Antibody Fv substitutions against arsenate reductase from a Myxococcales bacterium

Target (residues written without a prefix): MTAPIRFIWKKSCDTCRRYKKQLDAWGVEYISREINADPLEASEIDALIGSRPVKPFLNTRNVVYRDRKLSANPPSKADAVALIAEANNLLKRPILIVDGDYVIGNDLPTAQDLLAK

Starting Fv (H: for heavy, L: for light, each chain numbered sequentially): VH: EVQLVESGGGLVQPGRSLRLSCAASGFIFKYADMHWARQVPGKGLEWVSGIDYDGSFIEYADSVKGRFAMSRDNAKNSLYLEMNSLRTEDTALYYCAKLEDEDVPDGDAALDVWGQGTTVTVSS VL: DIQMTQSPSSLSASVGDRVTITCRASQSVDNFVSWYQQKPGKAPKLLINSASILASGVPPWFSGSGSGTDFTLTISSLQPEDFATYYCQQTSSTPKTFGQGTKVEIK

A model of the two together, with the target as the first chain:
């Protein structure tokens, strides 16, 4: 038995809606977390990132990313977790998690390959 | 400030091609989703196509799908619409438009900046 | 495709009047409707996003409401500069269809 597939998304994001529509069309069963209605807490973000690099989880289009110059000043994991917990829009979405493998952002080809396993 | 300037419109015969350009300034183009819309003189607005900020996804209205190709060059702050197999029905004023920054709290992004438009006339 | 039907197609009103324009979607679009104002010879201007959120710099006498299929743009006190054509647009799904427009004329 494998862990359930997880999908983290923002309903007001058109990219996320297209991605979700494609997952549903593929008949994928997953547990969704809509972050406008149910924001991620710091402990959840810490667990989500785990030991992975922080940068792929950061939404570079977010105003916090630009104002704090995070491209030039990459945050530690602790700082990133705190920033994302304060403003979940700093988290890059959508995120699909299939048995410990992550697809971050709009990458349906990688998602399809991963789901075919 | 934020400006979008379309160019490349003109008079062409049916079945021919045109390439529209949209030059962007006053914002970080590579972070913005971009759309094309058109308006037949004296008529309403019609959505034509949209492209994600990184070019990873492109969508088209059914009326132009397979004939029009949207693209972007983030290094040149430029948006393009290649219009092939043009029909008289494609005659319109073509606008490029920028979607609001992704950070709109609690809301979906809408087209907050529009160019002045460039006219395409398809006539024999 | 989701069709967006505006009512009325046109109207005449006096300065200071309350004006109401409606937009009906052929299927649910949640709150993913935007409203635009277009004056003759000009590009459209965003007024409202997500059915009710006033865009930056838009006068406070504009407001929007609705969800699902029925949406309303309200001009609580019409100003001389507000005669224009108004369009709704759904952004729930492709194609991102516009309504046919409502022309507001000042008496």
């Amino acid at each position: 038995m494998t862990a359930p597939i997880r999908f983290i998304w923002k309903k007001s994001c058109d990219t996320c809606r297209r991605y979700k529509k494609q997952l549903d069309a593929w008949g994928v069963e997953y547990i969704s977390r809509e972050i406008n209605a149910d924001p991620l807490e710091a402990s959840e973000i810490d667990a989500l990132i785990g030991s992975r690099p922080v940068k792929p989880f950061l939404n570079t289009r977010n105003v916090v990313y630009r104002d704090r110059k995070l491209s030039a000043n990459p945050p530690s994991k602790a700082d990133a977790v705190a920033l994302i917990a304060e403003a979940n829009n700093l988290l890059k979405r959508p995120i699909l998690i299939v048995d410990g493998d992550y697809v971050i952002g709009n990458d349906l080809p990688t998602a399809q390959d991963l789901l075919a396993k | 400030e934020v400006q979008l300037v379309e160019s490349g419109g003109g008079l062409v015969q049916p079945g021919r091609s045109l390439r529209l350009s949209c030059a962007a300034s006053g914002f970080i183009f590579k972070y913005a989703d971009m759309h094309w819309a058109r308006q037949v003189p004296g008529k309403g607005l019609e959505w034509v196509s949209g492209i994600d900020y990184d070019g990873s996804f492109i969508e088209y209205a059914d009326s132009v799908k397979g004939r029009f190709a949207m693209s972007r060059d983030n290094a040149k702050n430029s948006l393009y619409l290649e219009m092939n197999s043009l029909r008289t029905e494609d005659t319109a004023l073509y606008y490029c438009a920028k979607l609001e920054d992704e950070d709109v709290p609690d809301g979906d992004a809408a087209l907050d900046v529009w160019g002045q438009g460039t006219t395409v006339t398809v006539s024999s | 495709d989701i069709q967006m039907t505006q009512s009325p197609s046109s109207l005449s009103a006096s300065v200071g009047d309350r004006v109401t324009i409606t937009c009906r979607a052929s299927q649910s679009v949640d709150n993913f409707v935007s409203w635009y104002q277009q004056k003759p010879g000009k590009a459209p201007k965003l007024l409202i996003n997500s059915a009710s959120i006033l865009a930056s710099g838009v006068p406070p006498w504009f407001s929007g409401s609705g969800s699902g299929t029925d949406f309303t743009l309200t001009i609580s006190s019409l100003q001389p500069e507000d005669f224009a054509t108004y369009y709704c647009q759904q952004t729930s799904s492709t194609p991102k269809t516009f309504g046919q427009g409502t022309k507001v004329e000042i008496k």

All structures and binding effects here are model predictions, and experiments might show something different.

Round 1. L:K96R was predicted to be harmful, so the starting design stayed as the template. This CDR-L3 lysine formed a salt bridge with D14 while sitting near the positive R17. Arginine kept the bridge but came close to R18 as well, and H:D108 lost its bridge to R17. The larger cation probably fitted less comfortably between the target's arginines.

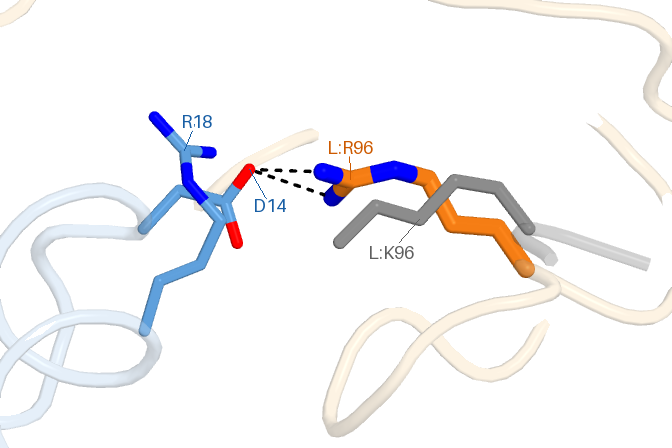
L:K96R beside D14 and R18, with the old side chain in gray, the new one in orange and target residues in blue. These views use one predicted model apiece and draw its polar contacts as dashes; the discussion ignores those that don't recur across predictions.

Round 2. The prediction for H:F57T was strongly harmful, and it was dropped. The CDR-H2 phenylalanine had rested against R18, whereas the threonine variant could not be docked reliably. An aromatic face suits arginine's flat, charged end, and a short polar side chain presumably could not replace it.

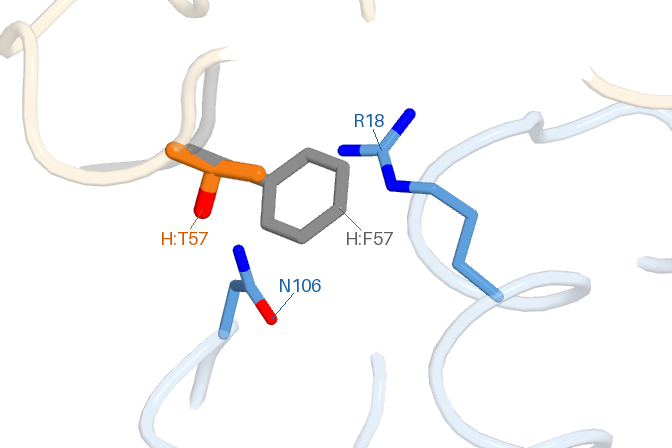
H:F57T near R18 and N106, with the variant superimposed on the earlier design's pose.

Round 3. H:Y31F+H:G107H+H:A109V+L:S93D was predicted to be helpful and became the template. In CDR-L3, L:D93 turned a faint contact with K21 into a salt bridge. In CDR-H3, H:V109 reached D14 where alanine had made no steady contact, while H:H107 only brushed S12, as glycine had. H:F31 in CDR-H1 kept tyrosine's contacts with R61 and R66 and its backbone hydrogen bond to R61. The new charge pair and added packing were plausible contributors, but no substitution was isolated.

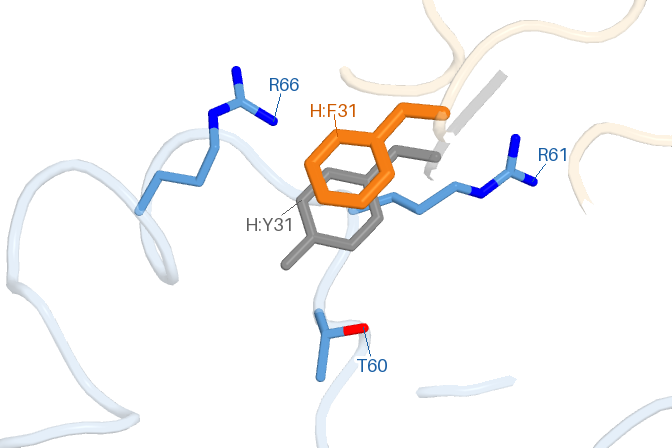
H:Y31F with T60, R61 and R66.

Round 4. L:F32E came out as strongly harmful in the prediction and was rejected. The CDR-L1 ring had lain against K11, S12 and R17. Glutamate gave up that packing for a salt bridge with R17, which may not have repaid the cost of stripping water from a carboxylate.

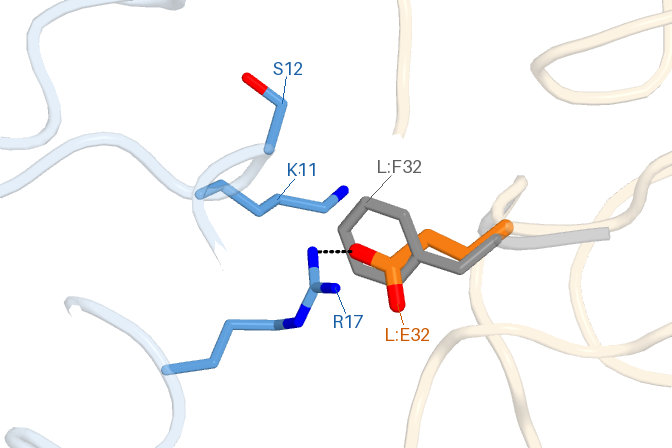
L:F32E with K11, S12 and R17.

Round 5. Together, H:V104E+H:H107I+L:F32L+L:K96R were predicted to be harmful, leaving the template unchanged. H:E104 in CDR-H3 gained a backbone hydrogen bond to N89, and H:I107 remained marginal at S12. L:L32 only grazed the residues that phenylalanine had covered, while L:R96 still paired with D14 near R17. L:K96R was a suspect after round 1, but the blame could not be divided.

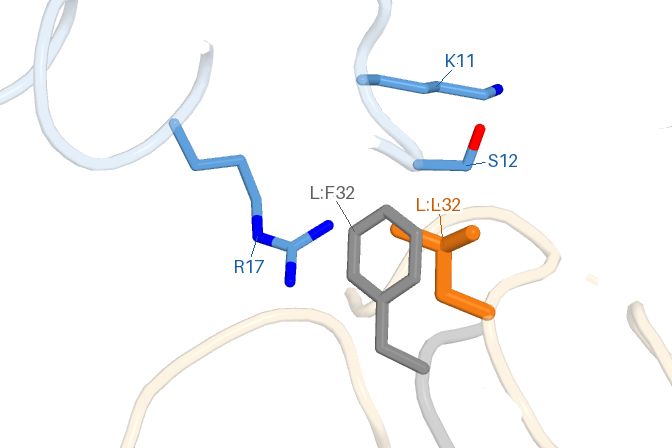
L:F32L with K11, S12 and R17.

Round 6. H:D108G was predicted to be harmless, with no advantage to carry forward. This CDR-H3 position lost its salt bridge with R17 and was left skimming S12, and H:F31 lost contact with R66. Neither interaction seemed essential in this template.

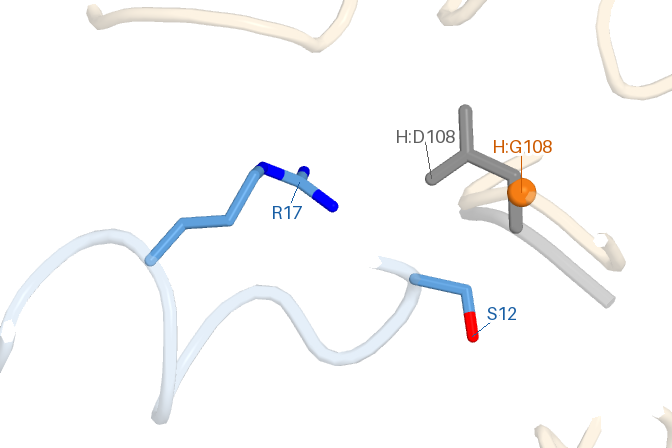
H:D108G with S12 and R17.

Round 7. A strongly harmful prediction ruled out L:K96L. Leucine could not supply lysine's salt bridge to D14, and no dependable binding pose emerged. Taken with round 1, this suggested that the position needed a positive charge, preferably in lysine's slimmer form.

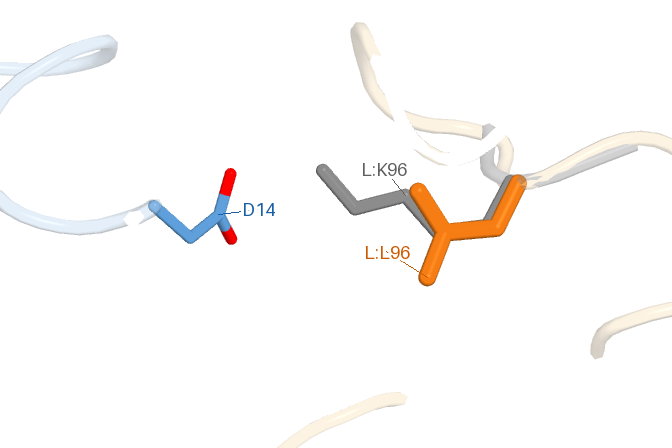
L:K96L near D14, with the variant superimposed on the earlier design's pose.

Round 8. L:F32D was also predicted to be harmful, though less so than glutamate, and was set aside. Aspartate replaced the ring's packing with salt bridges to K11 and R17. Hydrogen bonds also appeared from L:N31 to K11 and from the H:E102 backbone to K10. Even with those additions, an acid apparently suited this spot less than a nonpolar side chain, despite its positive neighbors.

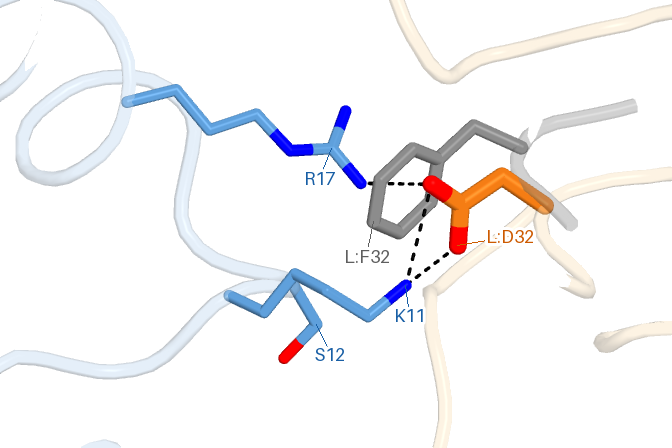
L:F32D with K11, S12 and R17.

Round 9. The predicted effect of H:V109I was harmless, and valine stayed. Both branched side chains leaned against D14, so the extra carbon seemed to be accommodated without finding anything new.

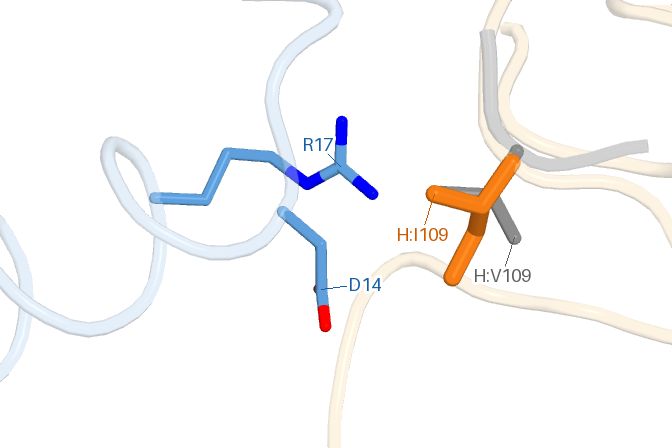
H:V109I with D14 and R17.

Round 10. H:E102R, a charge reversal in CDR-H3, was predicted to be harmless but was not adopted. Glutamate had formed salt bridges with R61 and R93, while arginine held no lasting contact with the target. The contacts did not explain why that loss cost so little.

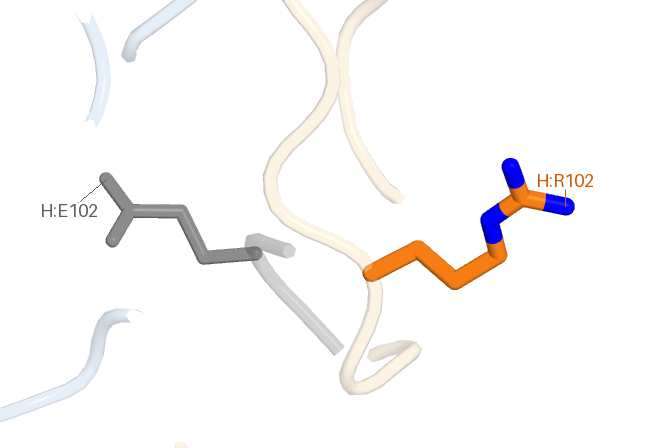
H:E102R with the old binder superimposed on the new pose, and no target residue close enough to be drawn.

Round 11. H:F31Y+H:E102D+H:P105R+L:D30S proved harmless in the prediction, and the template was retained. H:D102 kept the R93 bridge and exchanged the one to R61 for hydrogen bonds with N59 and N89. H:Y31 kept its backbone bond to R61 but no longer lay against it. H:R105 in CDR-H3 stayed peripheral to K10 and N89, and L:S30 in CDR-L1 gave up the K11 salt bridge. Gains and losses may have cancelled, or each may have been small.

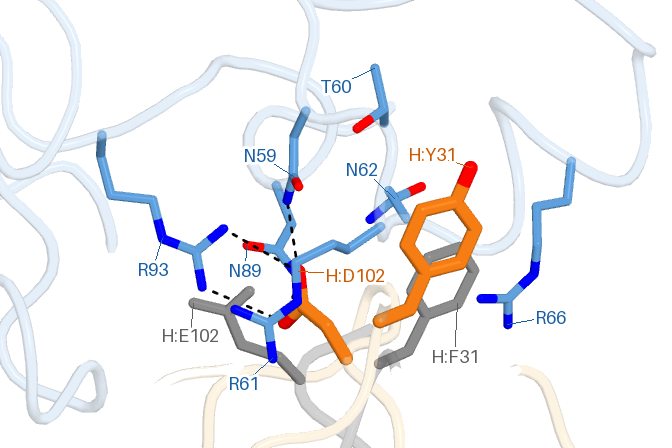
H:E102D and H:F31Y with N59, T60, R61, N62, R66, N89 and R93.

Round 12. On its own, L:F32L was predicted to be strongly helpful, and it became the template. Leucine rested against R17 without the ring's contacts to K11 and S12. Meanwhile, H:E102 and H:D108 gained salt bridges with K10, and H:P105 settled against N36, although the bridges from H:D33 to R61 and H:D108 to R17 disappeared. A smaller side chain that stayed nonpolar, unlike the two acids, may have let CDR-H3 seat better. The accompanying substitutions had evidently masked this benefit in round 5.

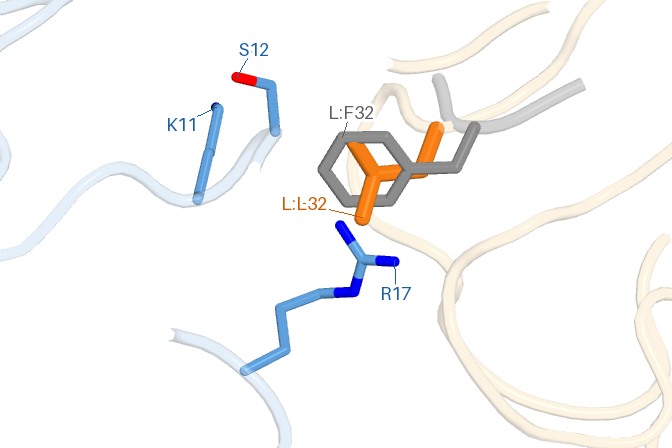
L:F32L with K11, S12 and R17.

Round 13. H:E102H was predicted to be harmful and was discarded. In this template, glutamate bridged K10, R61 and R93. Histidine kept a hydrogen bond to N59, lay against R61 and bonded to K10 through its backbone, but made no salt bridges. Since arginine had been tolerated in round 10, the acid may have become important only once it also reached K10.

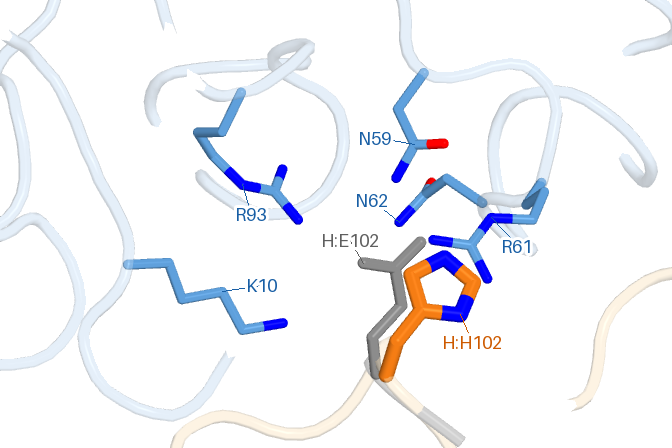
H:E102H with K10, N59, R61, N62 and R93.

Round 14. For H:F31Y+H:F57I+H:D103H+H:D108F, the prediction was strongly harmful, so none was kept. In CDR-H3, H:H103 still touched V63 but lost the hydrogen bond to its backbone and the R66 salt bridge. H:F108 still touched S12 but lost its hydrogen bond there and the K10 bridge. H:I57 remained against R18, although H:D52 lost its bridge to that residue, and H:Y31 no longer lay against R61. Removing two acids from a positive surface was a plausible cause, but could not be separated from the other changes.

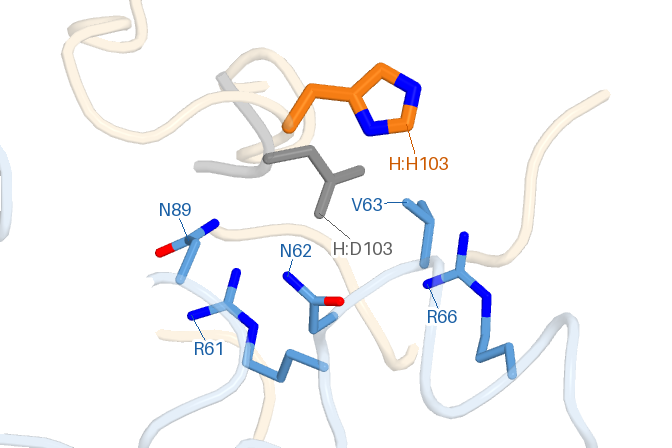
H:D103H with R61, N62, V63, R66 and N89.

Round 15. H:F31Y+H:F57M+H:E102Q+L:N31G was likewise predicted to be strongly harmful and was left out. H:Q102 hydrogen-bonded to R93 and, through its backbone, to K10, but lacked glutamate's salt bridges. H:M57 stayed against R18, H:Y31 again lost its packing with R61, and L:G31 in CDR-L1 lost a faint touch on K11. Neutralizing H:E102 fitted round 13 as an explanation, though losing the H:F57 ring could also have mattered.

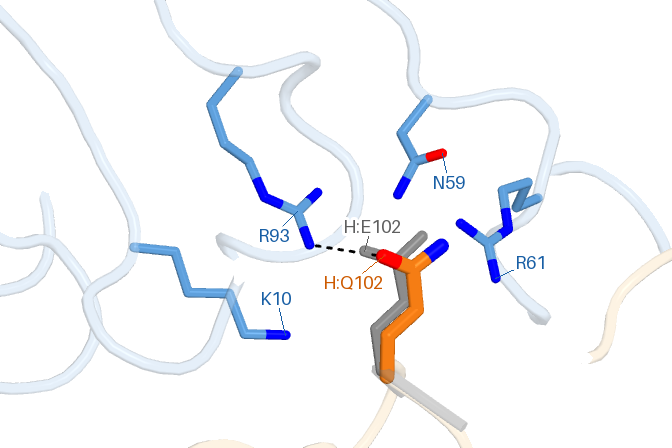
H:E102Q with K10, N59, R61 and R93.

The best design was the round 12 template, carrying H:Y31F+H:G107H+H:A109V+L:F32L+L:S93D. It had a confidently modelled interface and was predicted to bind far better than the start.

Final Fv: VH: EVQLVESGGGLVQPGRSLRLSCAASGFIFKFADMHWARQVPGKGLEWVSGIDYDGSFIEYADSVKGRFAMSRDNAKNSLYLEMNSLRTEDTALYYCAKLEDEDVPDHDVALDVWGQGTTVTVSS VL: DIQMTQSPSSLSASVGDRVTITCRASQSVDNLVSWYQQKPGKAPKLLINSASILASGVPPWFSGSGSGTDFTLTISSLQPEDFATYYCQQTSDTPKTFGQGTKVEIK

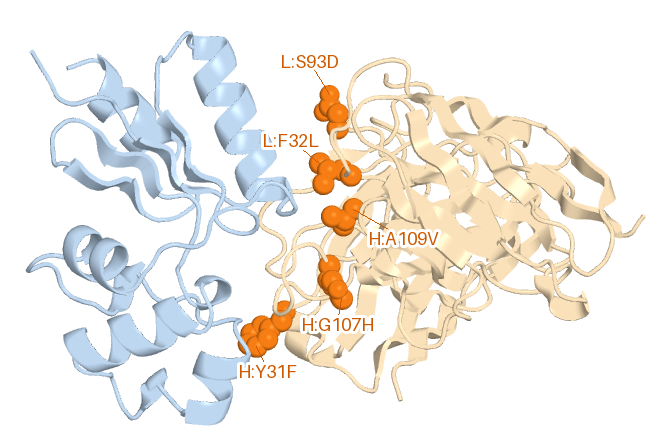
The whole final complex, with the target in pale blue, the binder in pale orange and side chains that differ from the start as orange spheres.

Overall, the predictions favored meeting this largely positive surface with a mix of well-placed acids and nonpolar side chains. The clearest preferences were lysine at L:96 for D14, leucine at L:32 against R17, and phenylalanine at H:57 against R18. With L:L32 in place, they also favored glutamate at H:102 for K10, R61 and R93.

Aspartates at H:103, H:108 and L:93 complemented R66, K10 and K21, respectively, though their individual value in the final design was not established. H:109 accepted either valine or isoleucine. The changes to avoid were acids at L:32, arginine or leucine at L:96, threonine at H:57, and loss of the H:102 charge in the final template. A new salt bridge was not enough by itself to improve predicted binding, particularly when it replaced nonpolar packing.